The nanobody covered a surface of a DUF4242 domain-containing protein from Actinomadura where a long loop and the helix following it lay beside the end of another helix. The patch mixed aromatic and aliphatic side chains with acidic ones. All structures and binding effects described here were model predictions, and experiments might show something different.

The target sequence was: MPRYLVQRNFADGLFIPVDADGAKACLDVVEENAKHGVTWVHSYVSPDKSVSYCIYDGPSPAAIREAAQAANLPADQITEVSVLDPYFYH

The starting nanobody sequence was: EVQLVESGGGQVETGGSLRLSCQASGSKFSLILMAWFRQRPGKEREFVATIYWASGPTTYGSSVKGRFTISRDNAKSTVYLQMNSLKPEDTAVYYCYARGLGSGSWGQGTQVTVSS

The predicted pose of the binder on its target:
Amino acid sequence: MPRYLVQRNFADGLFIPVDADGAKACLDVVEENAKHGVTWVHSYVSPDKSVSYCIYDGPSPAAIREAAQAANLPADQITEVSVLDPYFYH
Amino acid sequence: EVQLVESGGGQVETGGSLRLSCQASGSKFSLILMAWFRQRPGKEREFVATIYWASGPTTYGSSVKGRFTISRDNAKSTVYLQMNSLKPEDTAVYYCYARGLGSGSWGQGTQVTVSS
Repeated sequence: MPRYLVQRNFADGLFIPVDADGAKACLDVVEENAKHGVTWVHSYVSPDKSVSYCIYDGPSPAAIREAAQAANLPADQITEVSVLDPYFYH
Repeated sequence: EVQLVESGGGQVETGGSLRLSCQASGSKFSLILMAWFRQRPGKEREFVATIYWASGPTTYGSSVKGRFTISRDNAKSTVYLQMNSLKPEDTAVYYCYARGLGSGSWGQGTQVTVSS
């Protein structure tokens, strides 16, 4: 499965409260992504919440864009990437 | 995208009541909260009330606390503002706001006019 780095820019800022509402919203995104063959691995978020860098496994950039559109999330830049992990060098 | 349509505005006498409605449609993917704001003549847009969509907690602006009540009907994707004991100072355009994970959306507004 190809891996992608998805940059998302948020003019209004990313809003995920640490409570039941935030949790439900994240789970709904995971469920929507699954309809497109897209799996969320993890994300990095800037301190001011204006940018996220999300790591996804998925079949294509088009699937990533379709999943993002369905979830009302931006997908400003999508780059196919490979994992480089120090553990691989043992 | 989420589309918001407000209704229920109009003219009412001081001391009267109105109930505003705001229906969310379109891409209604997982709202975090919905809110009411208002813009009084010659003033900036100000906060009125918020309700967390899934869990239900509410917060009110100080000028409306005790007189206004926000509520929701998740099945209808609708939020309400019950406005009681209305004053001329409550005359404003009332805006619905919906906040999701990545963005917020505004309605077009509905006019409320409270006559003396």

Residues were numbered sequentially along each chain, without an antibody numbering scheme. At the start, the binder's CDR1 lay across the target's helices and reached Phe15 and Pro17 in its long loop. CDR2 gathered around the target's Asp21, and CDR3 ran along the loop from Asp12 to Ile16. Each mutant was made from, and compared with, the best design so far, called the parent sequence.

Computed against the parent sequence, L33V with L101M was flat for binding. In CDR3, Met101 kept the backbone hydrogen bond that leucine had made with the target's Phe15 and its contacts with Ile16 and Ala25, while also reaching Leu14, Cys26, Val29 and Leu73. In CDR1, the shorter Val33 lost steady contact with the target's Phe15. The gain and loss may have cancelled, and neither substitution was kept.

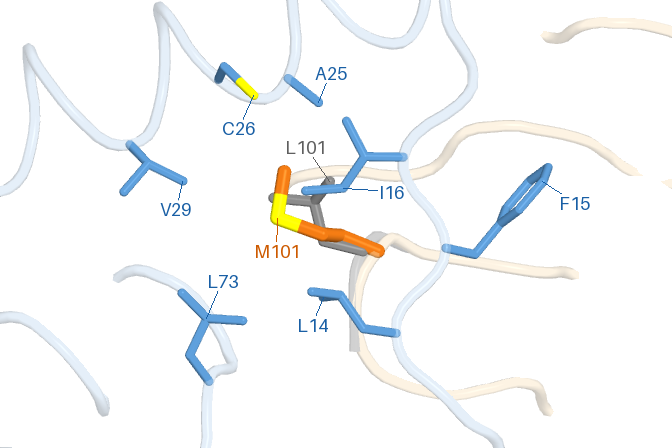
L101M beside the target's Phe15, Ile16, Ala25 and Val29, with the old side chain gray, the new one orange and target residues blue. Dashes in these pictures mark polar contacts in a single prediction; the text follows the consensus of the predictions, so the two can differ.

Once G102Y and S103R were made in CDR3, the binder was predicted to grip the target more loosely. Where glycine had only grazed the surface, Tyr102 rested against the target's Phe10, Asn72, Leu73 and Pro74 and hydrogen-bonded to the Asn72 backbone. Arg103, like the serine, merely brushed the target's Asp12. The added contacts did not explain the decline, and the pair was dropped.

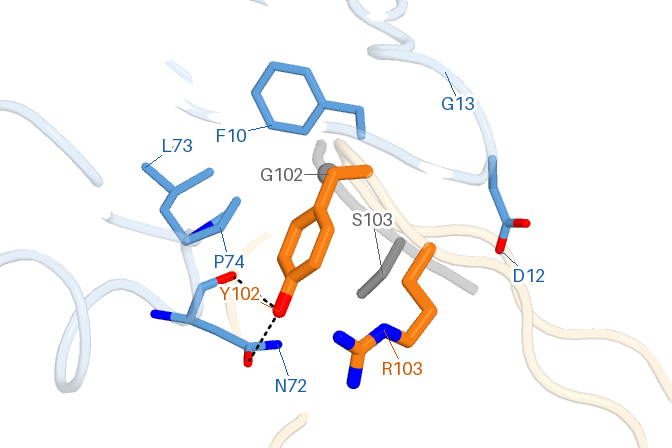
G102Y and S103R with the target's Phe10, Asp12, Asn72, Leu73 and Pro74.

With I32F, R99L and S103K in place, the modelled binder plausibly bound far worse, and it could not be placed reliably on the target. In the parent sequence, Ile32 had touched the target's Phe15 and Pro17, while Arg99 lay against Asp12 and Phe15 and hydrogen-bonded to the backbone of Asp12 and Gly13. A leucine side chain could offer no such bonds, a likely cost, although the bulkier Phe32 or Lys103 may have contributed.

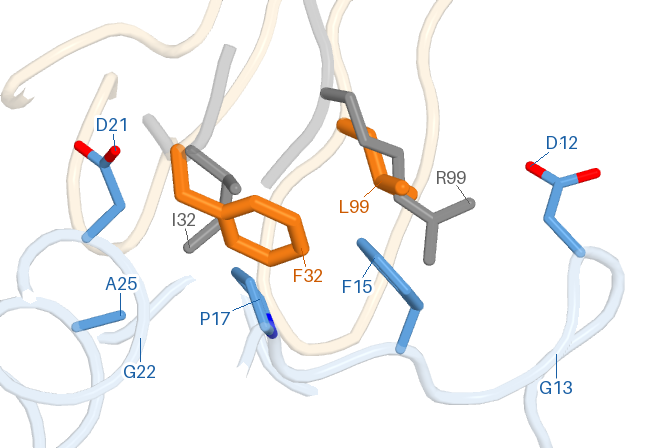
I32F and R99L with the target's Asp12, Gly13, Phe15 and Pro17.

The combination of S30L, W53Y and G104Y was predicted to be strongly affinity-reducing and gave no trustworthy complex. Previously, the binder's Ser30 had touched the target's Ala25, Trp53 had skimmed Asp21, and the Gly104 backbone had hydrogen-bonded to Asp12. A tyrosine ring might have disturbed that close backbone approach, but the effects could not be separated.

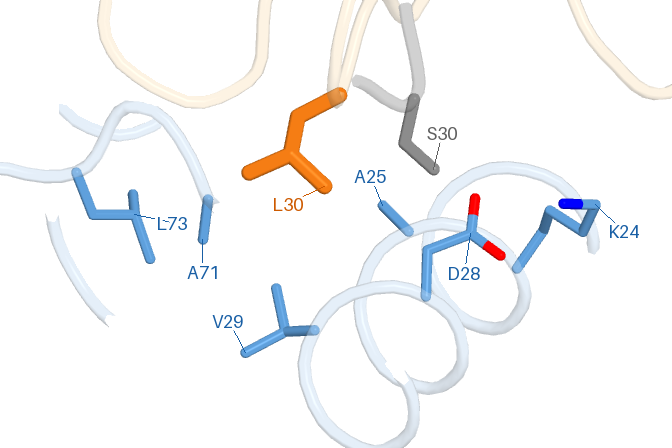
S30L with the target's Ala25, Asp28, Val29 and Leu73.

The predicted interaction between the target and the I32L, Y52G, G102A mutant suffered severely, leaving its position uncertain. Glycine removed the CDR2 ring that had rested on the target's Asp21, and leucine moved the branch point of the side chain facing its Phe15 and Pro17. Either could have spoiled the fit. Ala102 added only a methyl group at a lightly contacting site.

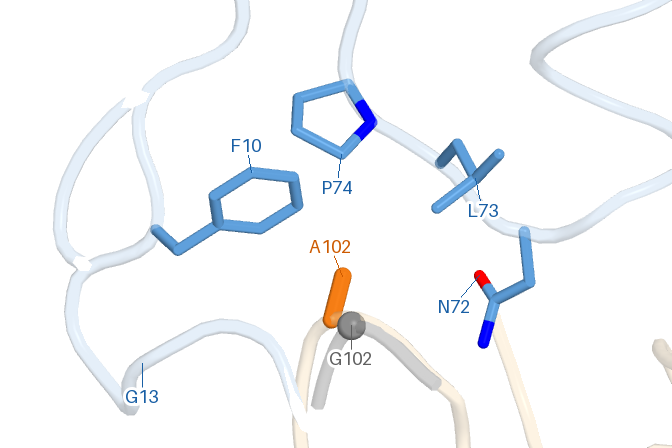
G102A with the target's Phe10, Gly13, Asn72, Leu73 and Pro74.

According to the model, A54F with L101I probably enhanced recognition of the target. Ala54 had offered only a backbone hydrogen bond to the target's Asp21. Phe54 kept it and laid its ring against Ala20, Asp21 and Lys24, where the lysine's hydrocarbon stem could suit an aromatic partner. Ile101 retained the backbone bond to the target's Phe15 and the contact with Ile16, trading Ala25 for Leu73. The credit could not be divided, and this mutant became the parent sequence.

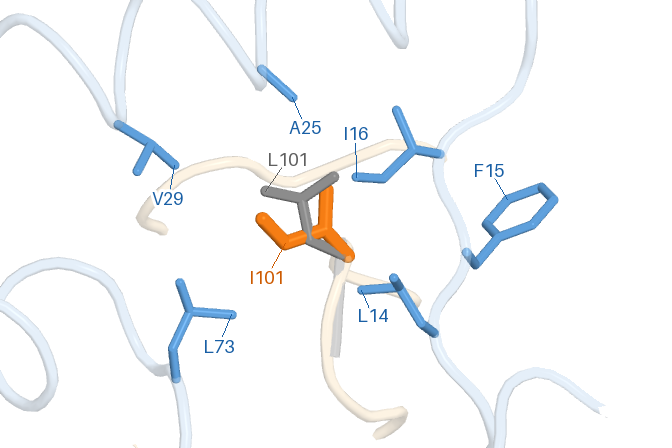
L101I with the target's Phe15, Ile16, Ala25 and Leu73.

Relative to this new parent, Y52N with R99D was computed to be strongly negative for binding, with no dependable placement. Aspartate put a negative charge where arginine had bonded to the target's backbone beside the acidic Asp12, so repulsion was plausible. Asn52 also gave up the broad ring that had covered the target's Asp21.

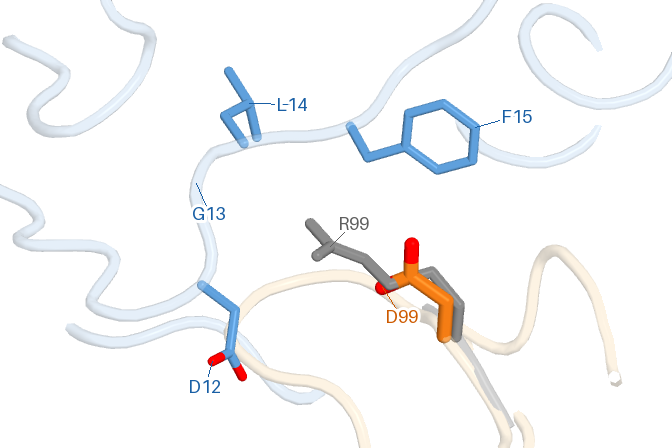
R99D laid onto the parent's pose, near the target's Asp12, Gly13 and Phe15.

After F54I and I101F, the binder was expected to hold the target far more loosely. Ile54 still touched and hydrogen-bonded to the target's Asp21 but lost Ala20 and Lys24. Phe101 kept its backbone bond and added the target's Leu14, Ala25 and Val29, while the binder's Tyr52 gained contact with Phe15 and Pro17. Those gains did not rescue the mutant. Perhaps the ring was missed at position 54, or was too rigid for the hydrophobic pocket around position 101.

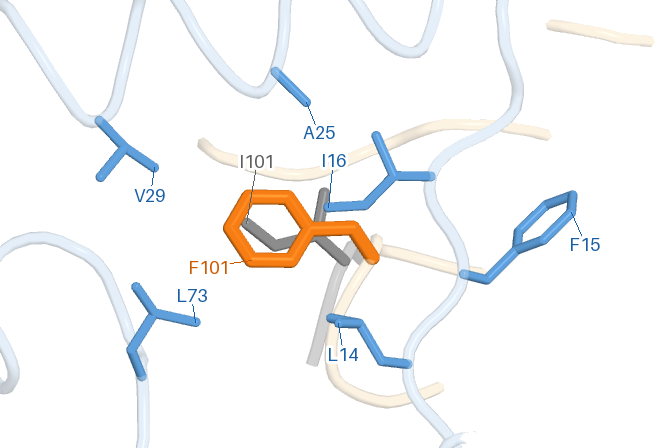
I101F among the target's Leu14, Phe15, Ile16, Ala25, Val29 and Leu73.

Carrying F29N, S30L and G100M, the modelled binder plausibly bound about as well as the parent sequence. Its Phe29 had spread over the target's Asp28, Val29, Glu32 and Ala71, whereas Asn29 instead hydrogen-bonded to the Ala70 backbone. Leu30 settled against the target's Ala25, Val29 and Leu73, perhaps making up for the missing ring. Met100 found no steady partner, and Arg99 stopped resting on the target's Asp12. The parent was retained.

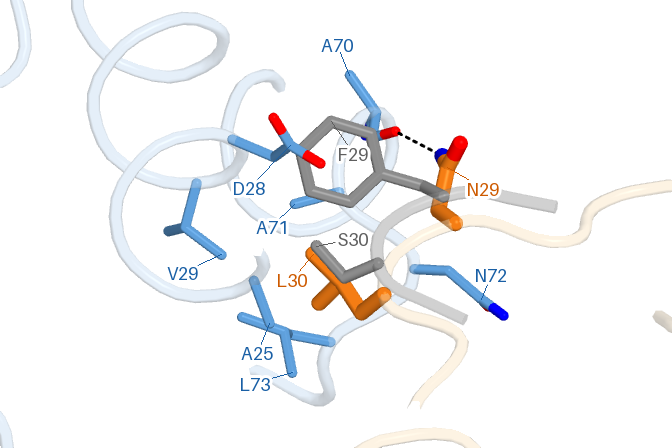
F29N and S30L with the target's Ala25, Asp28, Val29, Ala70, Ala71 and Leu73.

S27D, S55R and R99L together were classed as strongly affinity-reducing in the prediction, and no reliable complex emerged. Asp27 added a charge at a site that had lightly touched the target's Asn72. Arg55 replaced a small serine hydrogen-bonded to the target's Asp21, and a complementary charge need not preserve such short-range geometry. Leu99 again removed the arginine's hydrogen-bonding group, which alone might have accounted for the loss.

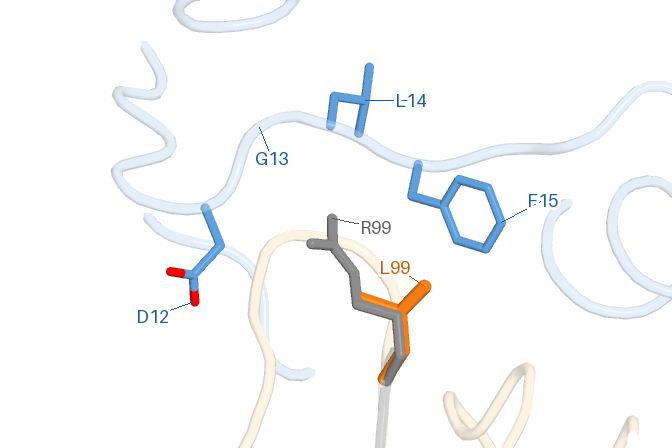
R99L laid onto the parent's pose, near the target's Asp12, Gly13 and Phe15.

For L33G with S55A, the modelled interaction with the target deteriorated greatly, and the binder's position was unresolved. Alanine lacked the hydroxyl with which Ser55 had bonded to the target's Asp21, and glycine removed the side chain touching its Phe15. Because Val33 had lost that contact in a mutant with little net change, suspicion fell on the missing hydroxyl or on glycine loosening the binder's own structure.

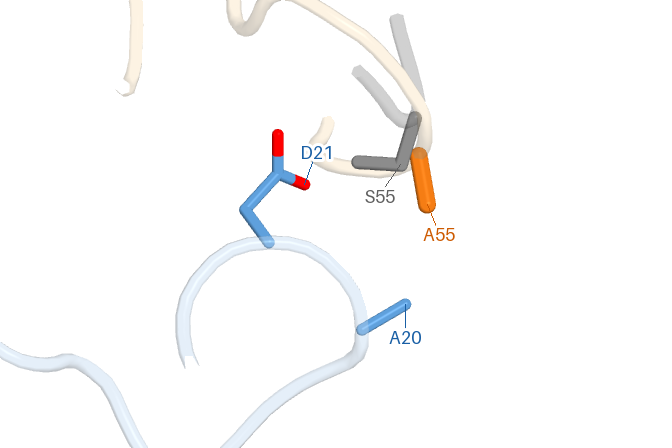
S55A laid onto the parent's pose, beside the target's Ala20 and Asp21.

In the model, S30N with I32W probably impaired recognition severely. Asn30 gained a hydrogen bond to the target's Ala71 backbone, and Trp32 still touched Phe15 and Pro17, though no longer Asp21. Meanwhile, the binder's Leu33 and Arg99 both lost contact with the target's Phe15, and Arg99 no longer rested on Asp12. The large indole may have displaced its neighbors from the loop.

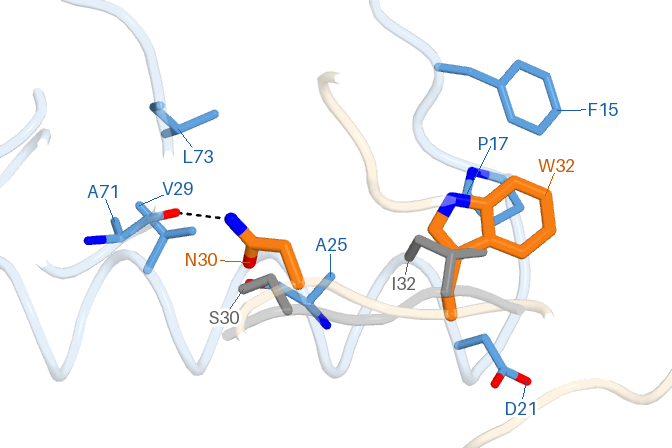
I32W and S30N with the target's Phe15, Pro17, Asp21 and Ala71.

Compared with the parent sequence, R99V with S103T was strongly negative for computed binding and yielded no credible arrangement. Threonine was a modest change at a position that only brushed the target's Asp12. Valine had neither the reach nor the hydrogen-bond donors of arginine, so losing the link to the target's Asp12 and Gly13 backbone was the likelier cause.

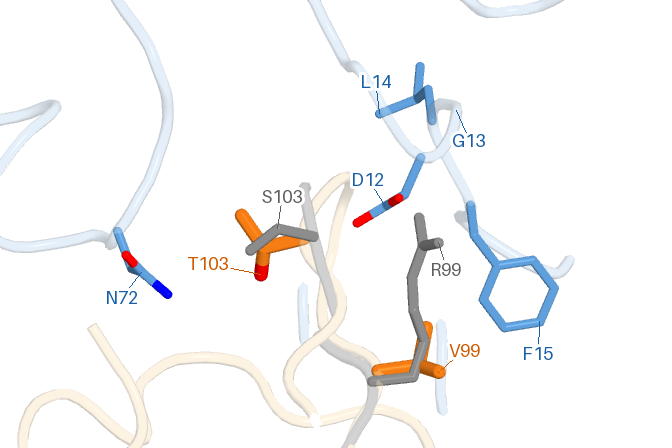
R99V and S103T with the target's Asp12, Gly13, Phe15 and Asn72.

Once I101M, G102A and S103R were introduced, the binder was predicted to grip the target more tightly. Met101 preserved the backbone bond to the target's Phe15 and the contact with Ile16, exchanging Leu73 for Ala25 and Val29. Ala102 met the target's Phe10, and Arg103 hydrogen-bonded to both the backbone and side chain of Asn72. Beside Tyr102, the same arginine had made no such bonds, suggesting that a small neighbor left it room. Each substitution had appeared earlier in a discarded mutant, yet together they formed the new parent sequence.

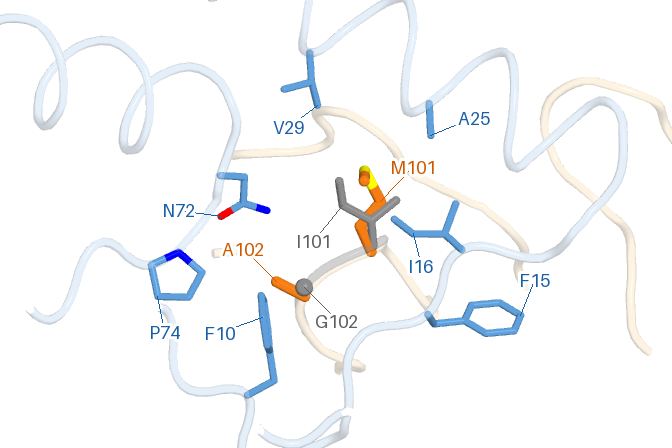
I101M and G102A with the target's Phe10, Phe15, Ile16, Ala25 and Val29.

With F29L and R99S in place, predicted binding was plausibly far worse. Leu29 kept most of the phenylalanine's contacts but lost the target's Val29, and it joined the binder's Glu1 and Ser27 in new hydrogen bonds to Asn72. Ser99 lost the bonds to the target's Asp12 and Gly13 and only grazed Phe15. Arg103 also released the target's Asn72, and Gly104 released Asp12, suggesting that Arg99 had helped hold the rest of CDR3 in place.

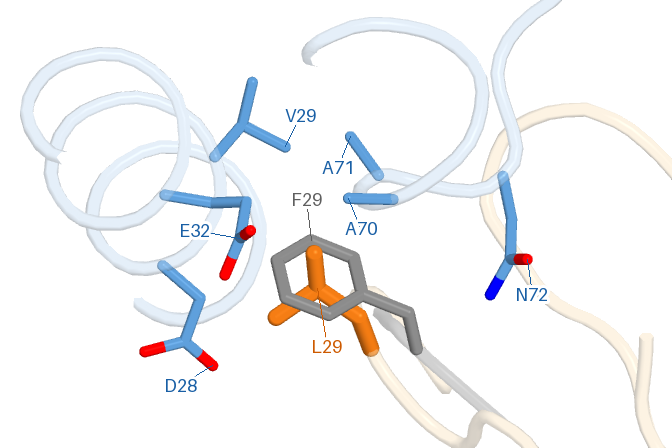
F29L with the target's Asp28, Val29, Glu32, Ala71 and Asn72.

The CDR2 pair W53L and P57R was predicted to be affinity-enhancing. Leu53 gave up the tryptophan's backbone hydrogen bond to the target's Asp21, and Arg57, like the proline, made no steady contact. Elsewhere, the binder's Ser30 gained a hydrogen bond and close contact with the target's Asp28, while Ile32 shifted from Asp21 to Ala25. The substituted residues' own contacts did not explain the gain, which may have come from CDR1 settling differently. Both substitutions were carried forward.

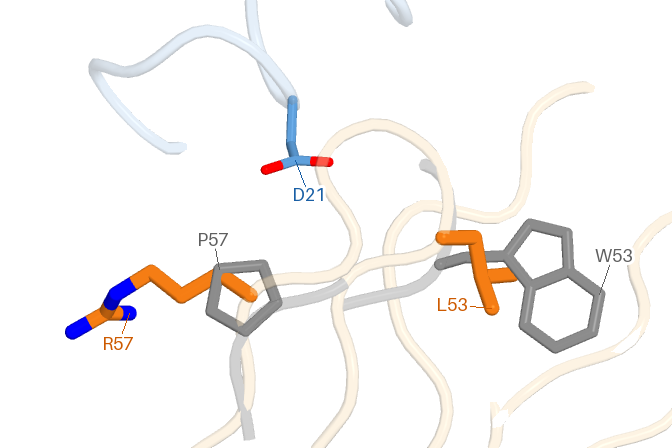
W53L and P57R with the target's Asp21.

The computed interaction between the target and the F29W, Y52M, G100N mutant suffered. Trp29, despite its size, lost the target's Val29 while keeping Asp28, Glu32 and Ala71. Met52 still touched the target's Asp21, and Asn100 only skimmed Phe15 and Asn72. The binder's Ser30 no longer rested on the target's Asp28, and Arg103 lost its bond to the Asn72 backbone. These small disturbances may have added up, and the parent sequence stood.

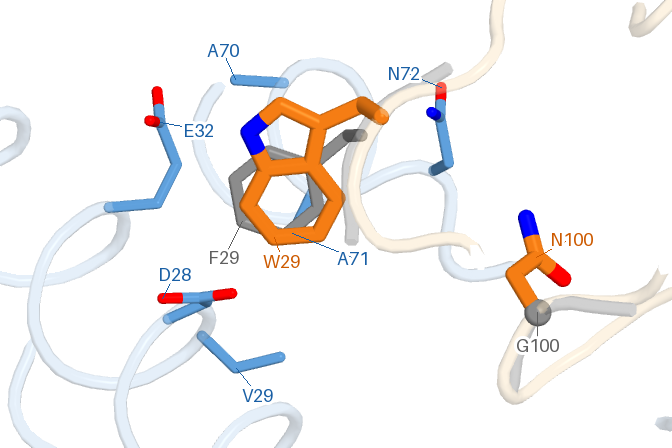
F29W and G100N with the target's Asp28, Val29, Glu32, Ala71 and Asn72.

The best design overall carried W53L, A54F, P57R, L101M, G102A and S103R. It was predicted to bind far better than the starting nanobody, and its interface was modelled with confidence.

Its sequence was: EVQLVESGGGQVETGGSLRLSCQASGSKFSLILMAWFRQRPGKEREFVATIYLFSGRTTYGSSVKGRFTISRDNAKSTVYLQMNSLKPEDTAVYYCYARGMARGSWGQGTQVTVSS

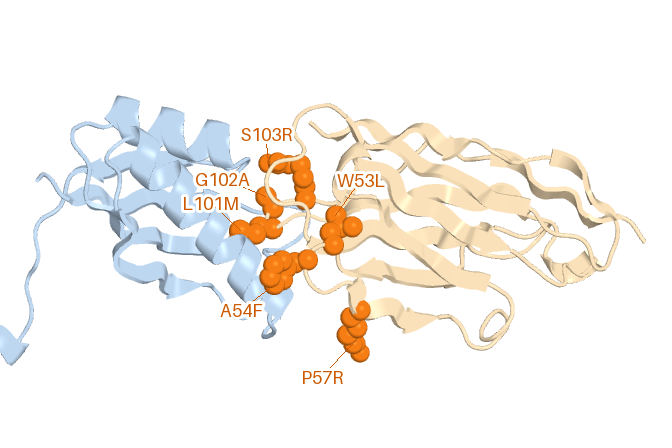
The whole final complex, with the target pale blue, the binder pale orange and side chains differing from the start shown as orange spheres.

The predictions favored a CDR3 that hydrogen-bonded to the backbone of the target's long loop and filled the hydrophobic pocket beside it. Arginine at binder position 99 suited the target's Asp12, Gly13 and Phe15, and every mutant lacking it fared far worse, although none changed it alone. Position 101 accepted aliphatic side chains, with the flexible methionine reaching the target's Ile16, Ala25, Cys26, Val29 and Leu73 while its backbone paired with Phe15. A small Ala102 against the target's Phe10, Arg103 at Asn72 and Gly104 at Asp12 completed the favored arrangement.

Around the target's Asp21, the predictions favored aromatic rings at binder positions 52 and 54 and a small hydroxyl-bearing side chain at 55. In CDR1, they favored Ile32 and Leu33 against the target's Phe15, with Phe29 and Ser30 on the helix bearing Asp28, although Asn29 with Leu30 was tolerated. The changes to avoid, all judged in combination, were replacing Arg99, Ile32, Tyr52 or Ser55, reducing Leu33 to glycine, and putting aromatic bulk at positions 101, 102 or 104. Extra contacts at one position were no guarantee of better predicted binding.